Mutating a minibinder against translation initiation factor IF-3

IF-3 is a bacterial protein that helps the ribosome start translation at the proper codon. The version here comes from Pseudomonadota.

Target sequence: MEEFAIAIRRGRGRPQQPEAPKDRINKAITGTPEVRLIDAEGEQAGVVSIQDALAQAADAGLDLVEITAKANPPVCKIMDYGKYLYQQQKKQHEAKKKQKQVQLKEVKFRPGTEEGDYQVKLRNLVKFLEKGDRVKVTIWFRGREITHKELGLKVLERVRDDIQEFGTVEQMPKMEGRQMQMMVAPIKKK

Starting binder, 63 residues: SEEERLLRAILRALEESGFDEDVRELIINRLRAVSSEDMSRRGRISLLRGIRQFQQEEIRAQQ

Computed backbone of the complex, before any changes:
Amino acid sequence: MEEFAIAIRRGRGRPQQPEAPKDRINKAITGTPEVRLIDAEGEQAGVVSIQDALAQAADAGLDLVEITAKANPPVCKIMDYGKYLYQQQKKQHEAKKKQKQVQLKEVKFRPGTEEGDYQVKLRNLVKFLEKGDRVKVTIWFRGREITHKELGLKVLERVRDDIQEFGTVEQMPKMEGRQMQMMVAPIKKK
Amino acid sequence: SEEERLLRAILRALEESGFDEDVRELIINRLRAVSSEDMSRRGRISLLRGIRQFQQEEIRAQQ
């Protein structure tokens, strides 16, 4: 209970308190007797009293959210604020991830990869490295294969040796659950 | 209370999620503001559900 209350009041470490809230919702919407209301379906309901707008949001089990405070009267929308908040943060997360992940590919081998299949996958790996991508090289163990981790390691060591002209090992082989992973970065010419 | 249980569940789900620390901190800061502004129960449930769905998507992407 005490740990929960602390986490709510403070973020990780020493929280920074905002000087002013970014979003005003429900009772926090003050300073105006009327608002221009957009309903849950996105239709304009015109100018209504703040009390009527709050009542409509409450009747729908939703929140009244201030969209544009600078408008006269301010524009407010009835919406599920929790869903909006999650979607905004997910959008920021995906945009940040996209900037990093555009350069990460994955190539999968088996512990007993036969020579023809090895060469096909090696060529794909080299192609990714030539494009400047980072590559996660994975050995996926199935069933009893996990008792023979040395076979997977030998494959990854061979890959390391075969790609020396195109990339460098960024992370040495290590087990992650039932797979062995090695990270390879392209050799930068510039 | 139910509201307190929902907030606890949201914080737990955030800790187990695949969100970066800075994104988690942003959500926590917004939750702090929302608690003072009386977000609806439906909003709290939707936030929790979204975070849990994100966690499941991240687990699948790692396979």

Structures and binding effects alike come from computation, and nothing here is measured.

The site centers on a target helix bearing Tyr81, Leu85, Tyr86, Gln89 and His93, along with several lysines. Nearby lie the target's Asn26, Leu62, Asp63 and Asp80. The binder starts with its second and third helices against this surface, joined by a loop. Each mutant is built on the incumbent, the best design so far, and compared with it. Mutations always refer to binder residues.

The first change is Leu26→Glu/Ser40→Tyr, and the predicted hold on the target is far looser. In the starting design, Leu26 rests against the target's Gln89, while Ser40, in the loop, touches target Leu62 and hydrogen-bonds to Asp63. The mutant has no reliable pose. A charge replacing a greasy contact could be responsible, as could a ring replacing a small polar group.

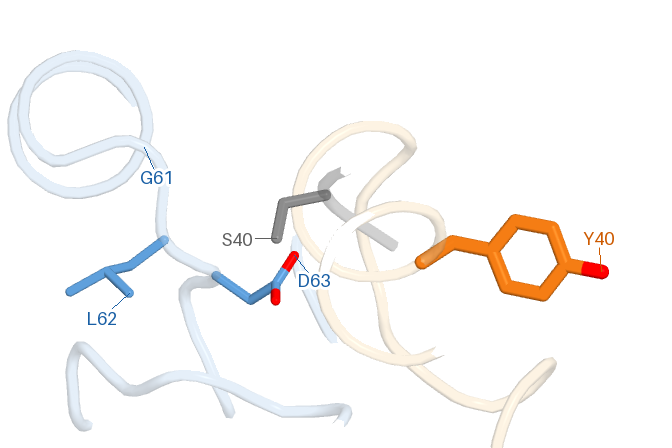
Ser40→Tyr overlaid on the earlier pose near target Gly61, Leu62 and Asp63, with the old side chain gray, the new one orange and the target blue. Throughout, dashed lines are the polar contacts of just the one model drawn; the text follows the consensus of the predictions, so the two can differ.

Next is Met39→Trp/Ser40→Gln/Glu57→Gln, whose predicted binding is much weaker than the incumbent's. Met39 normally leans on the target's Tyr81, and Glu57 forms a salt bridge with its Lys90. This mutant also yields no dependable pose, so crowding in the loop cannot be separated from loss of the charge pair.

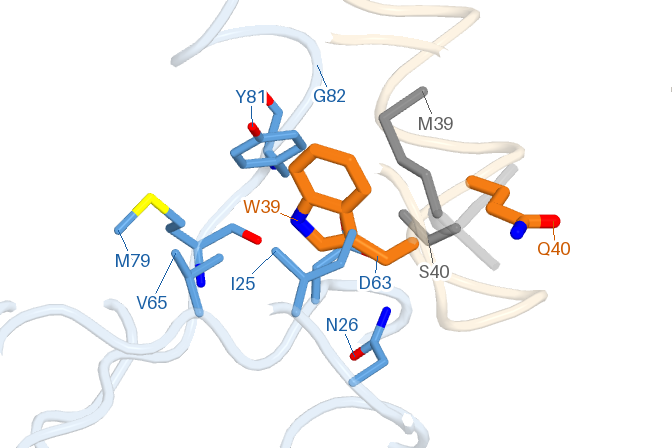
Met39→Trp/Ser40→Gln overlaid on the earlier pose, near target residues including Asn26, Asp63 and Tyr81.

The Ile28→Glu mutant is expected to gain affinity. Ile28, in the second helix, has no steady target contact, whereas the glutamate lies against Ile8 in the target's N-terminal helix. The pose shifts: binder Leu7 reaches target Met1 and binder Arg30 reaches Gln89, while Phe19 and Ile27 lose their contacts. The benefit may owe more to this reseating than to the charge itself. This becomes the incumbent.

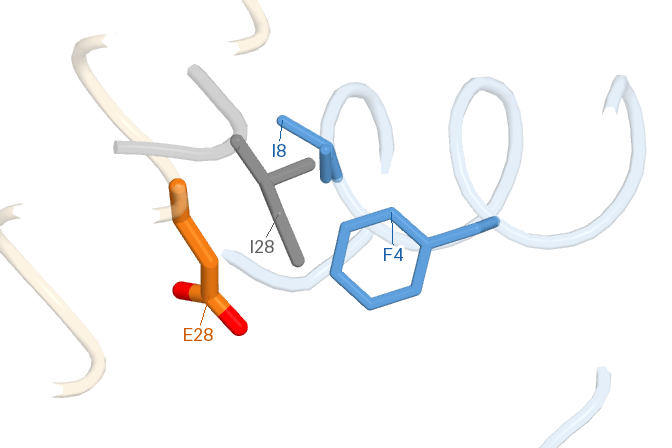
Ile28→Glu by target Phe4 and Ile8, with the old binder overlaid on the new pose.

With Leu26→Phe, computed affinity increases. The leucine touches the target's Gln89 and His93, and the phenylalanine adds Lys90. A broad, flat ring plausibly covers these side chains more fully. The pose moves again, bringing binder Gly50 and Phe54 into contact with target Tyr86. Phe26 is carried forward.

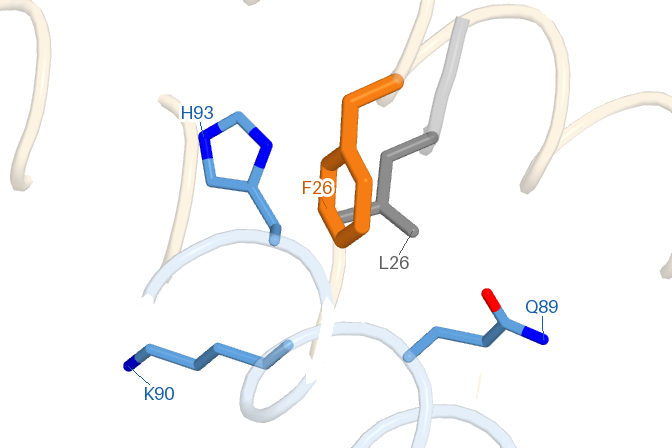
Leu26→Phe beside target Gln89, Lys90 and His93.

If Arg30→His/Asp38→Gly were made, binding would probably improve. Arg30 lies against the target's Gln89, and histidine keeps that contact while adding Tyr86. In the loop, Gly38 preserves the hydrogen bond to target Asn26, which needs only the backbone. Either the compact ring or a more accommodating loop could explain the gain, and both mutations are kept.

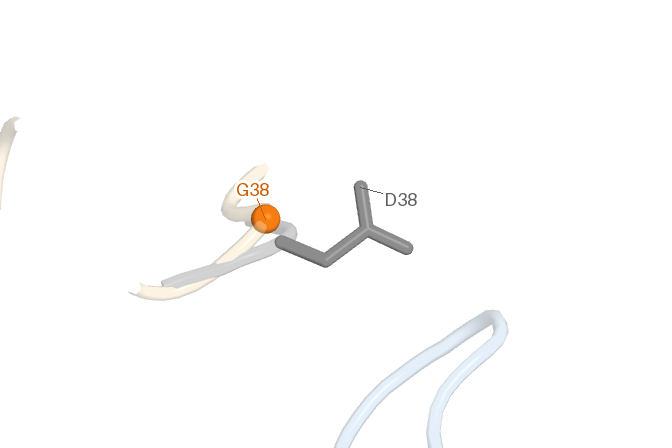
Asp38→Gly, with the old binder overlaid on the new pose and no target residue near enough to draw.

Consider Arg32→Tyr, which lowers predicted affinity. Arg32, in the second helix, rests on the target's Ile8, but tyrosine only grazes Ile6. As the pose shifts, binder Phe26 loses target Lys90 and His93, and His30 loses Gln89. Arginine's flexible stem may fit here better than a rigid ring.

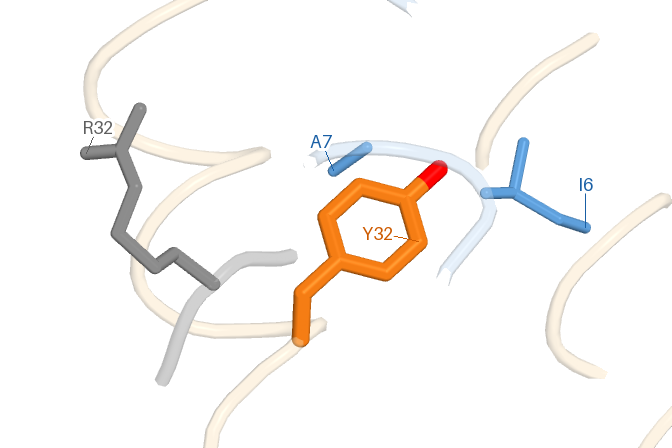
Arg32→Tyr near target Ile6 and Ala7, with the old binder overlaid on the new pose.

The next change, Ala33→Tyr, makes the modelled hold much looser. Alanine just brushes the target's Leu85, and tyrosine finds no lasting partner. The binder shifts and gives up the same Phe26 and His30 contacts, suggesting that the ring cannot be housed without disturbing the second helix's placement.

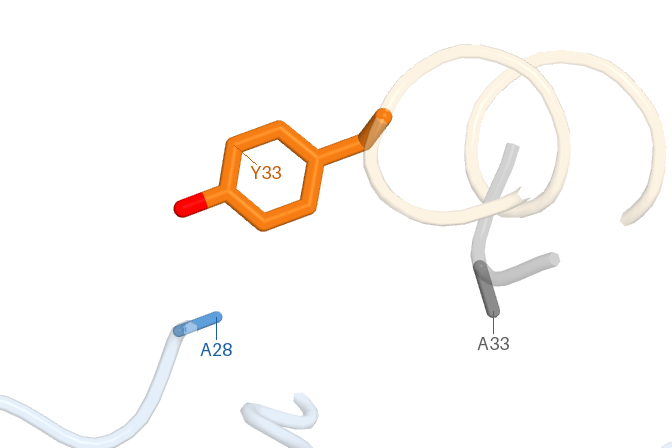
Ala33→Tyr near target Ala28, with the old binder overlaid on the new pose.

For Glu25→Asp/Gly43→Val, predicted binding is far weaker than the incumbent's. Glu25 lies along the target's Arg14 and forms a salt bridge with it, while Gly43, in the third helix, skims target Asp63, Asp80 and Gly82. No trustworthy pose emerges. The shorter acid might fall short of its partner, or valine might crowd a close approach.

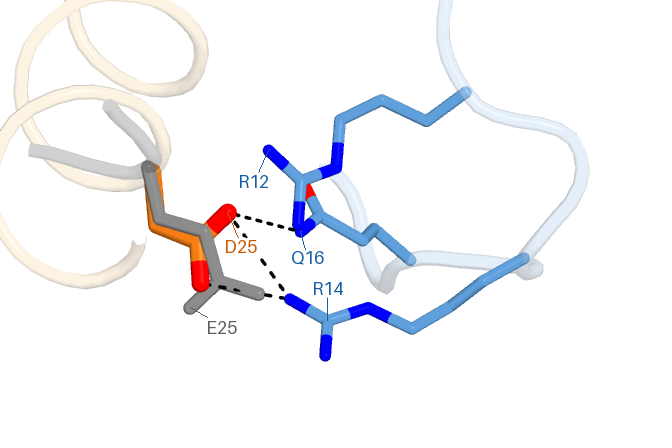
Glu25→Asp near target Arg12, Arg14 and Gln16.

The Asp20→Glu/Asn29→Asp/Gly50→Met mutant is predicted to gain affinity. Positions 20 and 29 have no steady target contact before or after. Gly50 offers a backbone hydrogen bond to the target's Tyr86, whereas methionine lays a flexible, nonpolar chain against Lys83 and Tyr86. Binder Ile51 also meets Tyr86, although Glu57 loses its salt bridge and Ser46 its contact with Lys83. The added packing is a plausible cause, but it is not isolated. All three mutations join the incumbent.

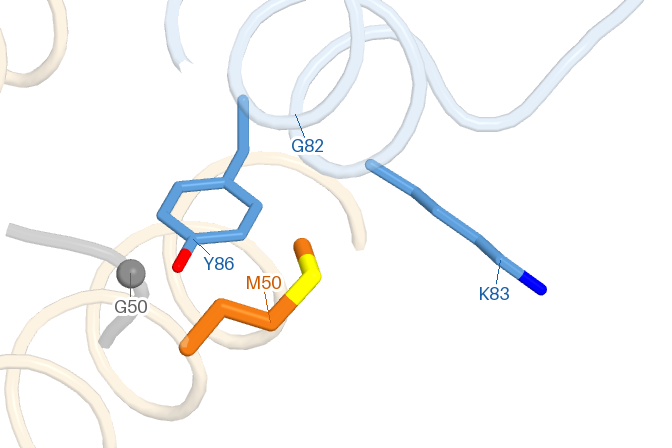
Gly50→Met beside target Gly82, Lys83 and Tyr86.

With Arg32→Tyr/Leu47→Met, computed affinity decreases. Tyrosine reduces the contact with target Ile8 to a graze. In the third helix, Leu47 sits on the target's Gly82 and Tyr86, and methionine trades Tyr86 for Leu85. Since Arg32→Tyr is already unfavorable alone, the methionine's own effect is unclear.

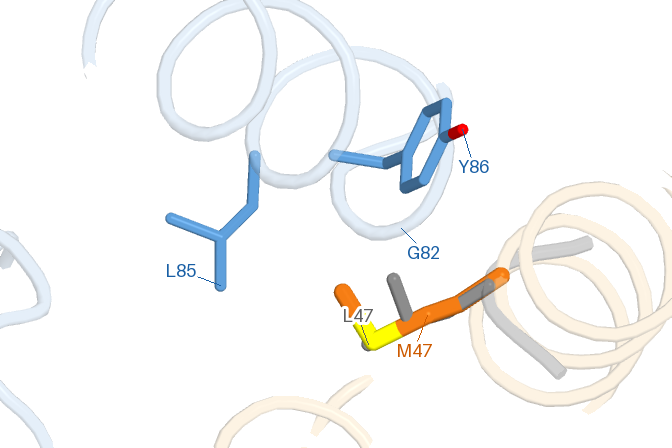
Leu47→Met beside target Gly82, Leu85 and Tyr86.

If Arg24→Glu/Glu25→Trp/Ser40→Asn were made, binding would probably be badly compromised. Arg24 has no steady target contact, but Glu25 rests on the target's Arg14 and Ser40 bonds to its Asp63. The mutant cannot be placed with confidence. Even a modest polar replacement for serine may upset the loop, though the other two mutations are also suspects.

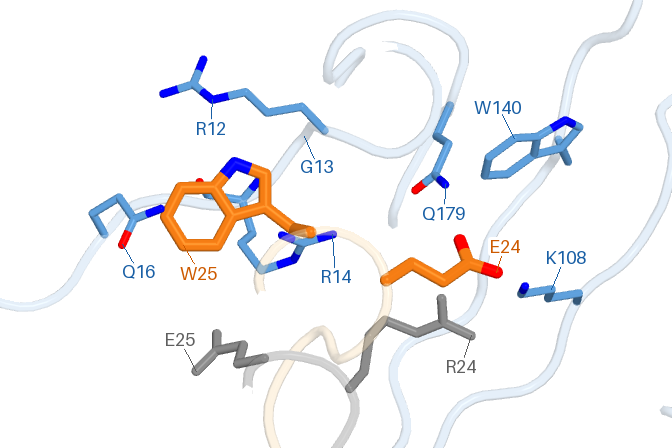
Arg24→Glu/Glu25→Trp overlaid on the earlier pose, near target residues including Arg12, Arg14 and Gln16.

Consider Glu25→Arg/Ala33→Tyr/Ser35→Ala, for which predicted affinity falls sharply. Arg25 loses touch with the target's Arg14, as like charges might, and Ala35 gives up serine's faint contact with target Phe4 and Ala5. This time Tyr33 does nestle against target Ile25, Tyr81 and Leu85, but the pose shifts and binder Phe54 leaves His93. New local contacts need not make a better interface.

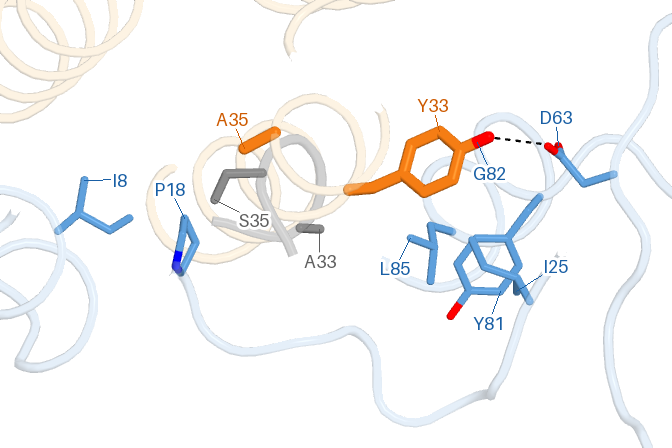
Ala33→Tyr/Ser35→Ala near target residues including Ile8, Ile25, Tyr81 and Leu85.

Now the change is Ser35→Ala alone, and the predicted hold is far looser. The light touch on the target's Phe4 and Ala5 disappears, and the binder adopts a different pose. So small a contact does not explain so large a loss. Perhaps the hydroxyl helps shape the end of the second helix.

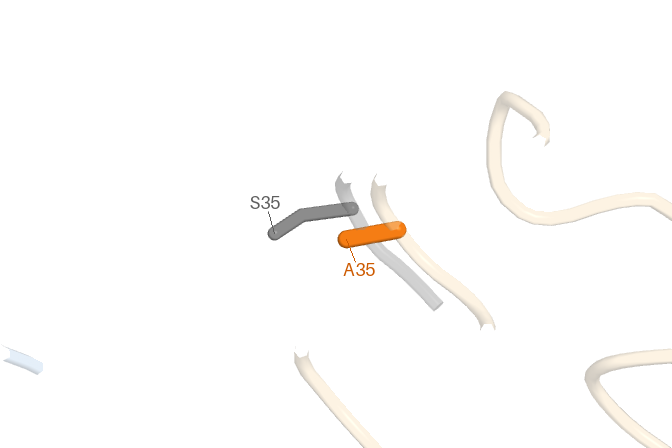
Ser35→Ala, with the old binder overlaid on the new pose and no target residue near enough to draw.

The Glu25→Arg/Arg32→Tyr/Arg42→Gly mutant binds much more weakly than the incumbent in the model. Arg25 merely skirts the target's Arg12 and Arg14, Tyr32 settles on Ala5 and Arg9 instead of Ile8, and Gly42 gives up arginine's contact with Leu62. In the shifted pose, binder Phe26 loses target Tyr86 and Lys90. Any of the three could contribute.

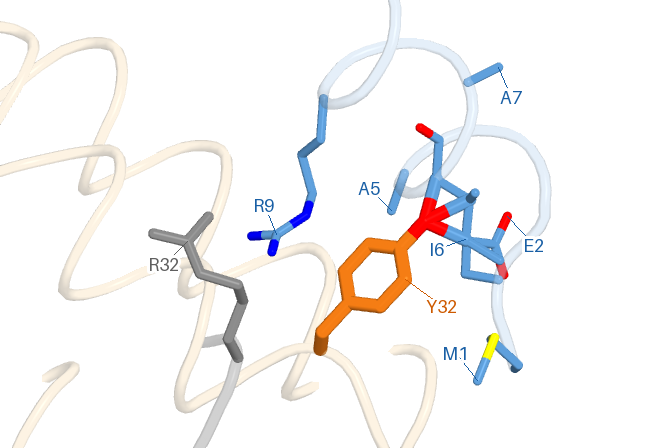
Arg32→Tyr near target residues including Ala5 and Arg9, with the old binder overlaid on the new pose.

The Leu11→Lys/Leu47→Asn/Ile51→Pro mutant is expected to lose a great deal of affinity. Leu11, in the first helix, has no steady target contact, but Leu47 and Ile51 both press on the target's Tyr86. No credible pose remains. Asparagine makes that patch polar, and proline may break the third helix, so the fold itself could suffer.

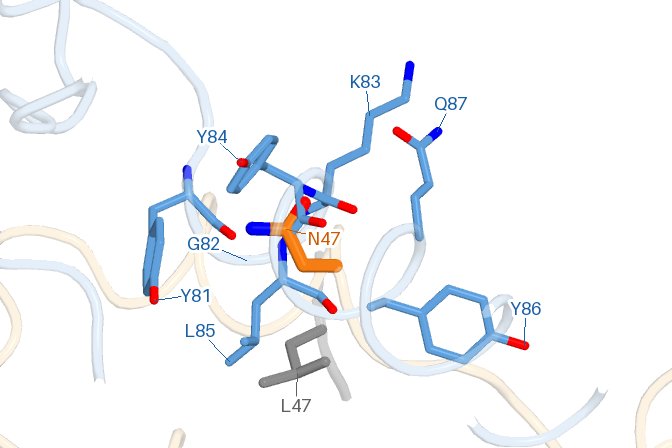
Leu47→Asn overlaid on the earlier pose, near target residues including Gly82, Leu85 and Tyr86.

With Leu7→Asn/Glu25→Asp/Met50→Glu, computed affinity drops steeply. Asn7 loses leucine's contact with the target's Phe4, and Asp25 no longer reaches Arg14. Glu50 still lies against target Lys83 and Tyr86, but without a salt bridge. The pose shifts, and binder Phe26 comes off target Tyr86, Lys90 and His93. The loss may be spread over several weakened anchors.

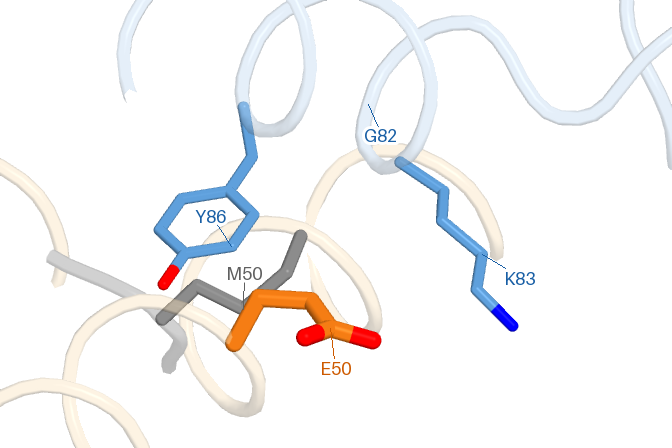
Met50→Glu beside target Gly82, Lys83 and Tyr86.

If Ala33→Tyr/Phe54→Tyr were made, binding would probably suffer greatly. Phe54 touches the target's His93, while Tyr54 also covers Tyr86 and Lys90 and hydrogen-bonds to His93 and Glu94. Tyr33, however, again lacks a steady contact, and the pose shifts. Because Ala33→Tyr is so costly alone, it may mask whatever Tyr54 offers.

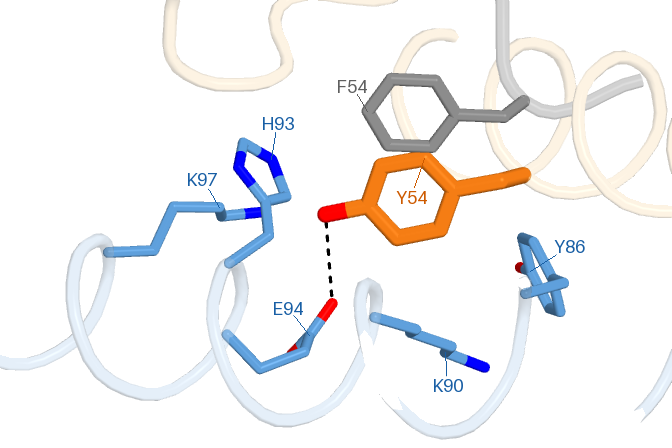
Phe54→Tyr beside target Tyr86, Lys90, His93, Glu94 and Lys97.

The best design overall carries Asp20→Glu/Leu26→Phe/Ile28→Glu/Asn29→Asp/Arg30→His/Asp38→Gly/Gly50→Met. It is predicted to bind far better than the starting design, with a confidently modelled interface.

Final sequence: SEEERLLRAILRALEESGFEEDVREFIEDHLRAVSSEGMSRRGRISLLRMIRQFQQEEIRAQQ

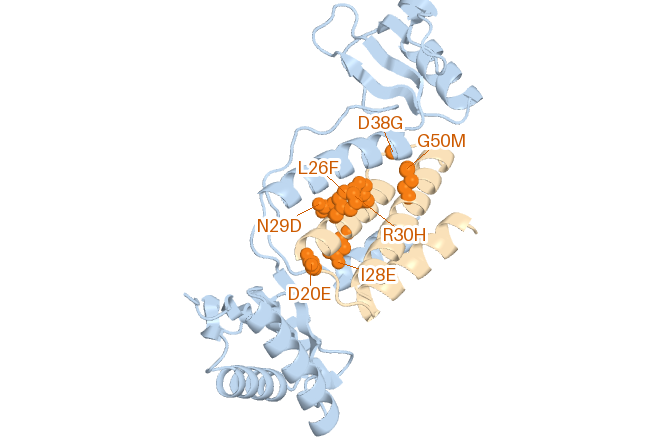
The final complex, with the target pale blue, the binder pale orange and the side chains that differ from the start as orange spheres.

The predictions favor a binder that covers the target's helix from Tyr86 to His93 with rings and nonpolar chains. Phenylalanine at binder position 26 has direct support, and His30, Leu47, Met50, Ile51 and Phe54 complete that surface. Toward the target's N-terminus, binder Leu7 and Val34 meet Phe4, Leu31 and Arg32 meet Ile8, and Glu21 and Glu25 face Arg14. Glutamate is preferred to isoleucine at 28, although it keeps no steady contact in the final model. In the binder's loop, the backbone at 38 bonds to target Asn26, Met39 rests on Tyr81, and the small hydroxyl of Ser40 bonds to Asp63.

The clearest things to avoid are tyrosine at 32 or 33 and alanine at 35, each predicted to weaken binding on its own. Replacing Glu25 or Ser40, or putting polar or helix-breaking residues against the target's Tyr86, also looks unfavorable, though that evidence comes only from combined mutations.